# A nanobody against bacterial DNA polymerase subunit beta

The surface covered by this nanobody was largely helical, with aromatic side chains set among charged ones and bordered by loops. It belonged to a bacterial DNA polymerase subunit beta, possibly a single domain of that protein. All structures and effects described here were computed, and none was confirmed by experiment.

Target sequence: MSRTFRDLSEEEIKKYREALVKREKERKKAVERRFHKAWDLVRKMSKILHEKYHAKEVIVFGSMIDLSCFNEWSDIDIAIVGIPDDLYFKAVAEILSMSEDFDIDIVDVESCSESLKKVIMEKGIRI

Starting nanobody: QVQLVESGGGLVQPGRSLRLSCAASGYSGRIVIMAWYRQAPGKQRELVASIFSDESAYYADSVKGRFTISRDNGKNTVYLQMNSLKPEDTAVYYCNVNFSNYWGQGTQVTVSS

The predicted pose of the binder on its target:
Amino acid sequence: MSRTFRDLSEEEIKKYREALVKREKERKKAVERRFHKAWDLVRKMSKILHEKYHAKEVIVFGSMIDLSCFNEWSDIDIAIVGIPDDLYFKAVAEILSMSEDFDIDIVDVESCSESLKKVIMEKGIRI
Amino acid sequence: QVQLVESGGGLVQPGRSLRLSCAASGYSGRIVIMAWYRQAPGKQRELVASIFSDESAYYADSVKGRFTISRDNGKNTVYLQMNSLKPEDTAVYYCNVNFSNYWGQGTQVTVSS
């Protein structure tokens, strides 16, 4: 009776499966650490934006609101409301300088598209 | 409106334990993080512990190994088990959701002989 060479032994299949599980576990842990680091950083950013730059609202949106959507490429998405116009670019420059590990996408809610504003206001997390 | 109600504080001797609890109500949207902060007289409010919805936890170095944070996602409730209490742990303890600006009245913990 012929057997196909495509069939791996049960032992080989088990080893391959165990290696894949280990790598996926390590990847998930790294993603979780990045997610936690991102949240700690936005906590610090929000304090600066509110206290130094007088933001009325700071809102986290995008993949940070749901760990299942967050990956090793995910960056920080924040939206702001109510920073005085003459302070806005100074605020952005300071926030961007706070991290080397993340790209930071900063949105002024008062000047963004209506479709993006709706998503931010409906799905975002106020900090 | 968001309400945070902390409880479980008290006056205890060094080496004893306390368990704090906090219920969050009126919060609309996803709660990604629940946390405990504390503020001693004349000091800034500091983060003590935080816990994500997947139950991953972070601790300040000063409490690591002594305090355990936990949460009940079904009730939007966070707990802080505080063991081996020291006089340095004396503070008003506040819970927090999502590192927001919403704060309750806090619960006083006093550790004194």

Numbering runs sequentially along each chain, without an antibody scheme. At the start, binder V32 and I33 in CDR1, F52 in CDR2 and F99 in CDR3 gathered around target W39, while the binder's framework residue L47 lay against target R43. Each step made replacements in the best design so far, and they were carried forward only if the variant improved on it.

## Step 1

N98->D + S100->I, both in CDR3, was predicted to destabilize the complex severely and was dropped. Binder N98 had rested on target I125, and binder S100 had grazed target R126 and I127. A charge beside the hydrophobic I125 may have been costly, but the variant could not be placed reliably, so its contacts were unknown.

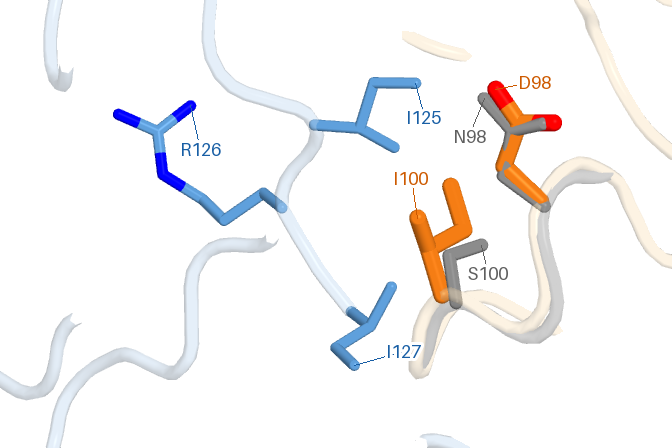
N98->D + S100->I laid onto the earlier pose near target I125, R126 and I127, with old side chains in gray, new ones in orange and target residues in blue. Here and below, any dashes link polar atoms that lie close in one sampled model; the text follows the consensus of the predictions, so the two can differ.

## Step 2

With R30->P + I33->A in CDR1, predicted affinity fell sharply, and the pair was discarded. Binder R30 had formed a salt bridge with target D66 and a hydrogen bond to the backbone of target I65, while binder I33 had leaned on target W39. Proline cannot supply those polar interactions, and alanine offers less nonpolar surface. No dependable pose emerged.

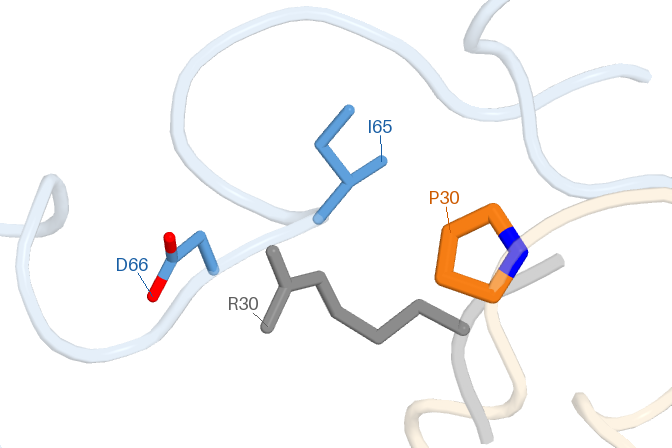
R30->P near target I65 and D66.

## Step 3

F52->I + E55->G in CDR2 made the nanobody far less likely to bind, by the model, and was rejected. Binder F52 had nestled against target F35, H36 and W39, whereas binder E55 had no lasting partner. The pair removed a ring and a charge and may have loosened the loop, but without a credible pose the cause remained open.

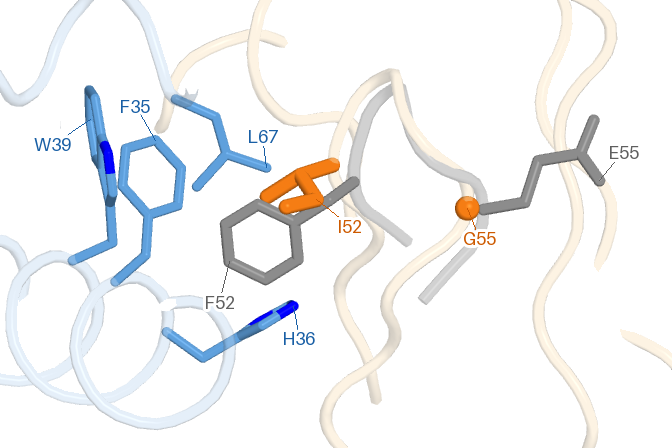
F52->I + E55->G with target F35, H36, W39 and L67.

## Step 4

Predicted affinity dropped steeply with F52->Y + N101->E, and neither replacement was kept. Tyrosine added a hydroxyl to the ring that had faced target F35, H36 and W39. Glutamate put a charge in CDR3, where binder N101 had brushed target H50. Either might have been poorly accommodated, and the binding geometry became uncertain.

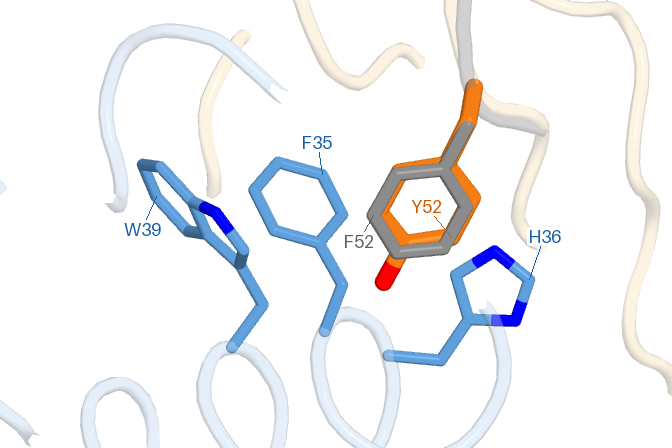
F52->Y laid onto the earlier pose beside target F35, H36 and W39.

## Step 5

Y27->S + F52->M was predicted to destabilize the complex greatly and was set aside. Binder Y27, in CDR1, had lightly touched target I125 and R126. Serine shortened that side chain, while methionine put a flexible chain in place of the ring facing target F35, H36 and W39. No trustworthy pose showed which loss mattered.

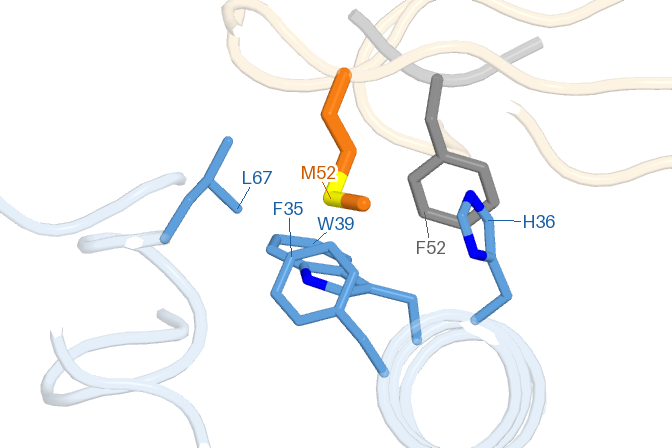
F52->M among target F35, H36, W39 and L67.

## Step 6

A nanobody carrying F52->Y + F99->Y was much less likely to bind, by the model, and went no further. Both phenylalanines had contacted target W39, with binder F99 also meeting target R43. Burying hydroxyls without partners is costly and could explain the result, although the variant had no well-defined pose.

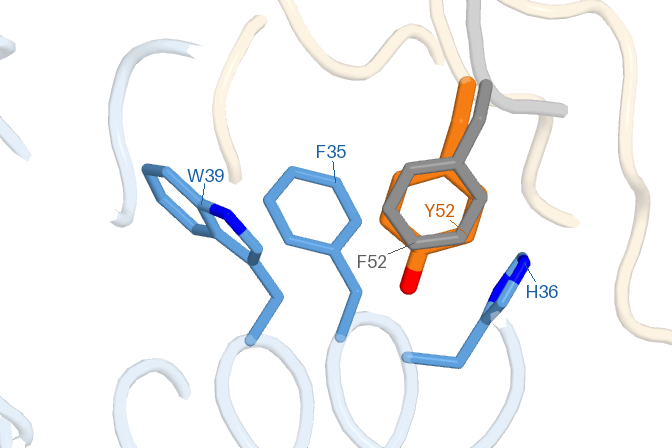
F52->Y beside target F35, H36 and W39.

## Step 7

I33->P + N98->E brought a large fall in predicted affinity, leaving the starting design in place. The original residues had lain against target W39 and I125, respectively. Proline may have distorted CDR1, and glutamate again placed an acid at binder position 98. The model found no convincing arrangement of the two proteins.

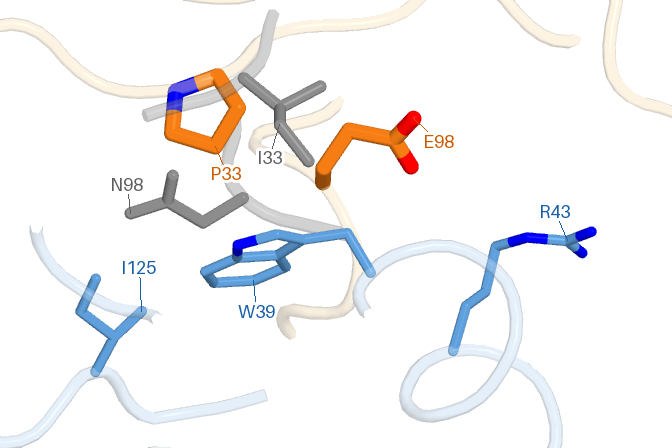
I33->P + N98->E laid onto the earlier pose near target W39, R43 and I125.

## Step 8

With F52->I + D54->S, predicted affinity rose sharply, and this variant became the best design so far. Binder I52 retained contact with target F35 and H36 but gave up W39. Binder D54 had sat close to the like charge of target E32, and serine removed that pairing without gaining a steady contact. Binder S50 and S56 now formed hydrogen bonds to target H36, with S56 using its backbone as well.

Relief of repulsion, perhaps helped by the smaller residue at 52, plausibly let CDR2 settle around the histidine. F52->I had also appeared in step 3, so it did not ensure a gain by itself.

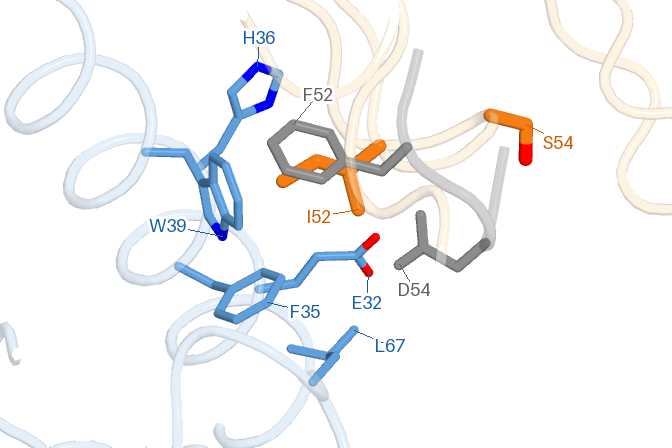
F52->I + D54->S with target E32, F35, H36, W39 and L67.

## Step 9

S53->G + F99->Y was predicted to destabilize the new complex markedly and was dropped. Glycine lost the hydrogen bond from binder S53 to target E32 and may have made CDR2 more mobile. Binder Y99 still lay against target W39 and R43, so the contacts revealed no fault there, though this tyrosine had also featured in the loss at step 6.

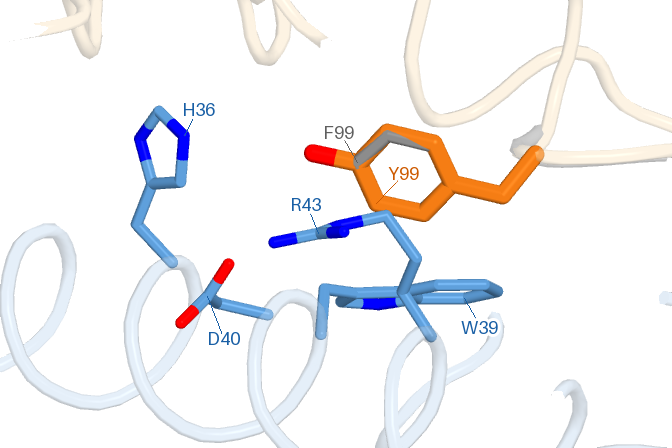
F99->Y near target H36, W39, D40 and R43.

## Step 10

R30->W + Y58->T left predicted affinity essentially unchanged and was not adopted. Tryptophan surrendered the arginine's links to target D66 and the I65 backbone, only skimming target I65 and I125. In CDR2, binder T58 made fuller contact with target H36 than tyrosine had. Either the effects offset each other or both were small.

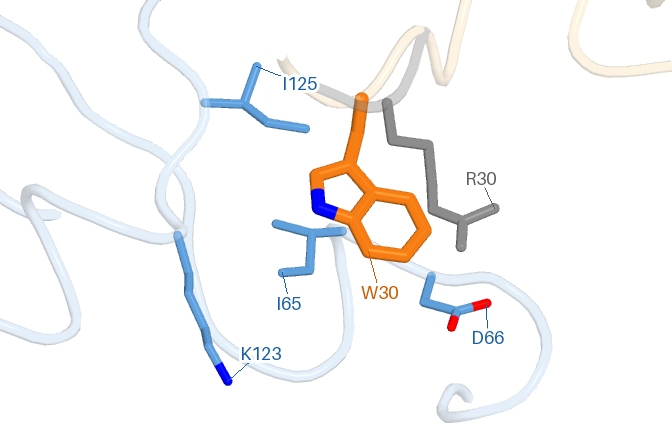
R30->W near target I65, D66, K123 and I125.

## Step 11

After I52->F + E55->K, the nanobody was far less likely to bind, by the model, and the pair was rejected. The restored ring regained target W39, binder V32 reached target I125, and binder S56 formed a hydrogen bond to target E32. However, the hydrogen bonds from binder S50 and S56 to target H36 disappeared, suggesting that they mattered more. The ring may have displaced CDR2, or lysine may have been repelled by target K29, which binder E55 had grazed.

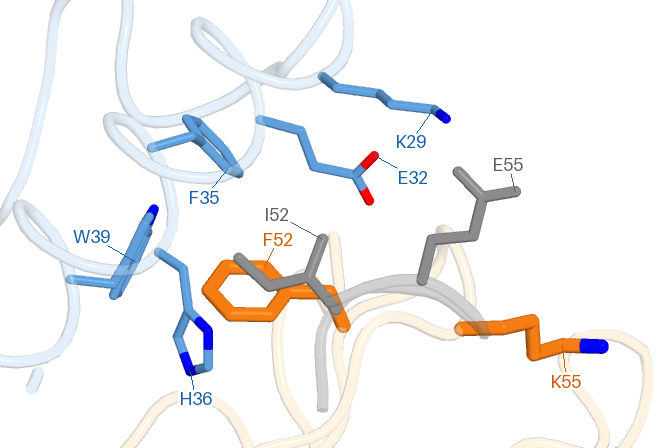
I52->F + E55->K with target K29, E32, F35, H36 and W39.

## Step 12

E55->D + S56->D was predicted to stabilize the complex, giving a new best design so far. Binder D56 preserved the hydrogen bonds to target H36 and the contact with E32, and also reached target R33, whose positive charge may have suited it. Binder D55 lost the glancing contact with target K29, while binder V32 gained target I125. The contacts pointed toward position 56, but neither replacement was tried alone.

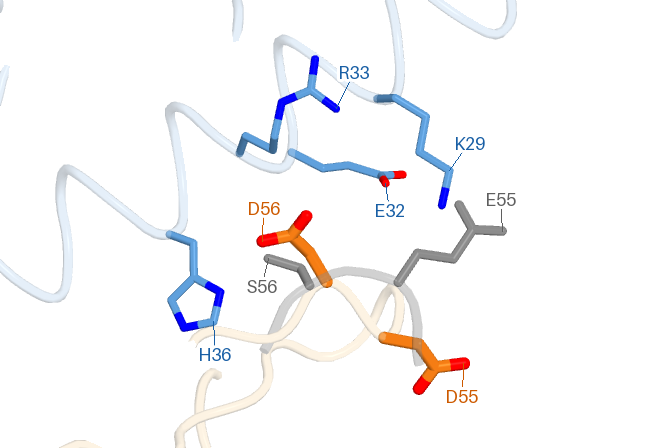
E55->D + S56->D near target K29, E32, R33 and H36.

## Step 13

Predicted affinity rose with S53->I + Y58->N, and both replacements were carried forward. Binder S53 had by then only brushed target L67, whereas isoleucine sat firmly against it. Binder N58 maintained the contact that tyrosine was making with target H36. The new hydrophobic pairing offered a plausible explanation, though the asparagine may have contributed.

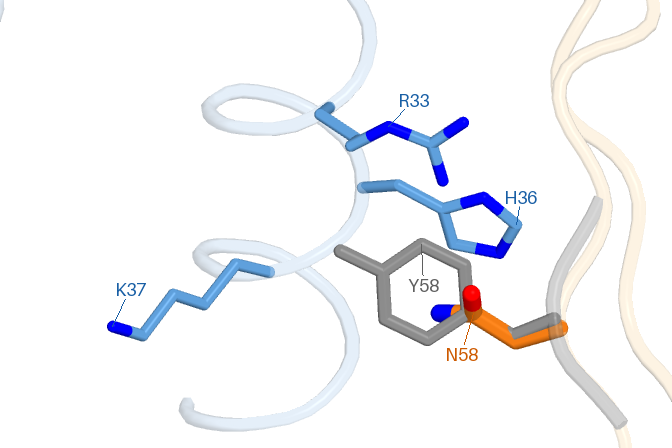
Y58->N beside target R33, H36 and K37.

## Step 14

N98->W + S100->V in CDR3 was predicted to destabilize the complex heavily and was discarded. The pose became unreliable, as it had whenever binder N98 was replaced. Since acidic and bulky aromatic residues had both fared badly, asparagine may have suited the space beside target I125 or supported the loop. Valine, at the position bordering target R126 and I127, could also have been responsible.

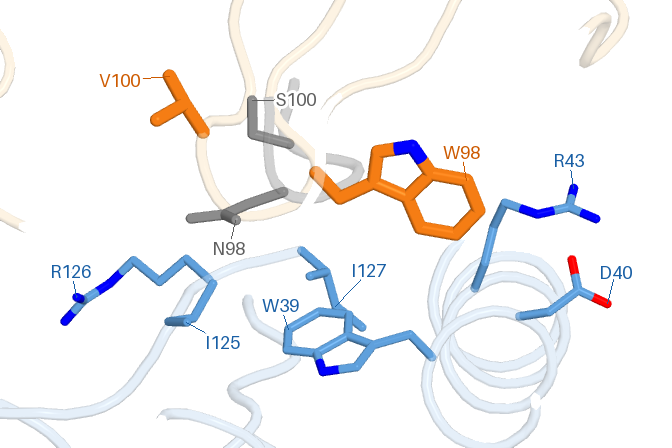
N98->W + S100->V laid onto the earlier pose with target W39, D40, R43, I125, R126 and I127.

## Step 15

Predicted affinity fell a long way with I51->G + I52->M, so the best design so far stood. Binder M52 kept target F35 and H36 but exchanged E32 for L67, and binder V32 lost target I65 and I125. Position 51 met target H36 only marginally before and after. Its isoleucine may instead have braced the nanobody's fold, a role glycine could not fill.

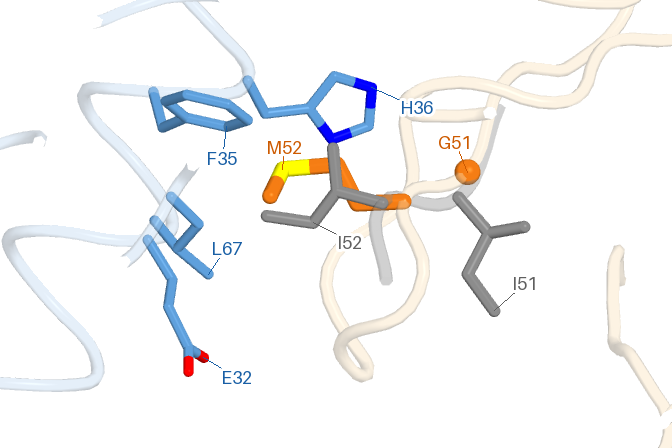
I51->G + I52->M near target E32, F35, H36 and L67.

## Step 16

I51->N + N58->S made binding less likely, by the model, and was not retained. Serine at binder position 58 kept only a faint contact with target H36, although binder D56 gained contact with target E32. Position 51 remained peripheral. Thinner coverage of the histidine, or a polar residue in place of a supporting isoleucine, could account for the decline.

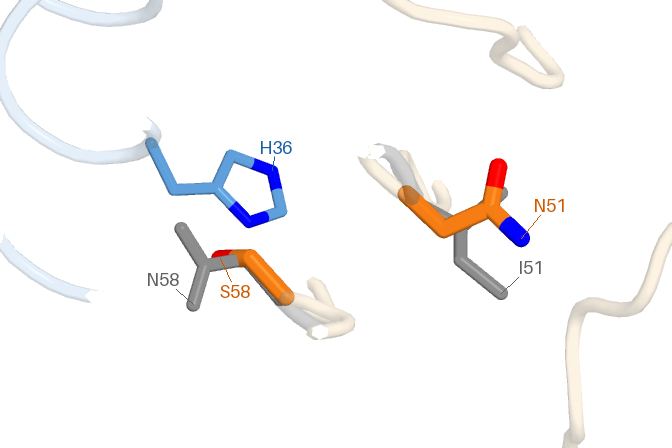
I51->N + N58->S beside target H36.

## Step 17

With S50->N + I51->V, predicted affinity fell, and the pair was dropped. Binder N50 kept the hydrogen bond to target H36 and lay closely against it, and both N50 and binder N58 gained hydrogen bonds to target D40. Binder D56, however, lost target R33, while position 51 still only grazed H36. The added bonds brought no net benefit, and the contacts did not fully explain why.

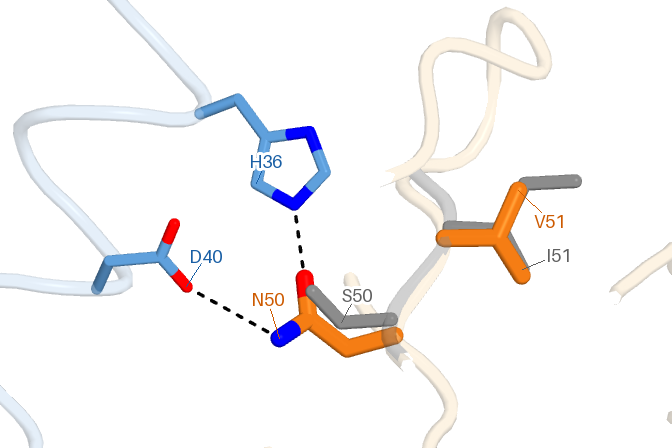
S50->N + I51->V with target H36 and D40.

## The final design and the target's preferences

The design from step 13 was the best overall, with a confidently modelled interface and far higher predicted affinity than the start. It carried F52->I + S53->I + D54->S + E55->D + S56->D + Y58->N, all in CDR2.

Final nanobody: QVQLVESGGGLVQPGRSLRLSCAASGYSGRIVIMAWYRQAPGKQRELVASIIISDDANYADSVKGRFTISRDNGKNTVYLQMNSLKPEDTAVYYCNVNFSNYWGQGTQVTVSS

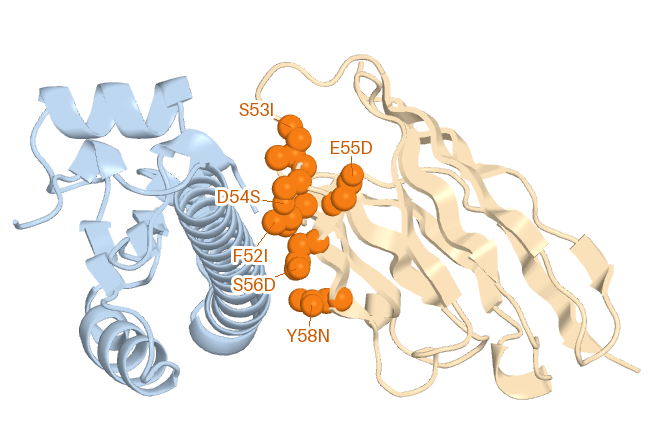
The final complex, with the target in pale blue, the binder in pale orange and side chains that differ from the start as orange spheres.

The predictions favored a CDR2 fitted around target H36, with hydrogen bonds from binder S50 and D56 and close contact from N58. Aliphatic side chains suited binder positions 52 and 53, where isoleucines met target F35 and L67, respectively. Near target E32, a small neutral residue was preferred at binder position 54, whose serine ultimately formed a hydrogen bond to it. An acid was accommodated at 56, beside target R33.

The rest of the interface retained its original residues. Binder V32, I33 and F99 covered target W39, binder L47 and F99 met target R43, and binder N98 rested on target I125. Binder R30 paired with target D66, although step 10 suggested that this salt bridge was not indispensable.

Because replacements came in pairs, the warnings remain inferences. The predictions argued against an acid at binder position 54, tyrosine at 52 or 99, methionine at 52, proline in CDR1 and glycine in CDR2. They also favored keeping I51, N98 and an acidic residue at 55. Added contacts elsewhere did not make up for losing the hydrogen bonds to target H36.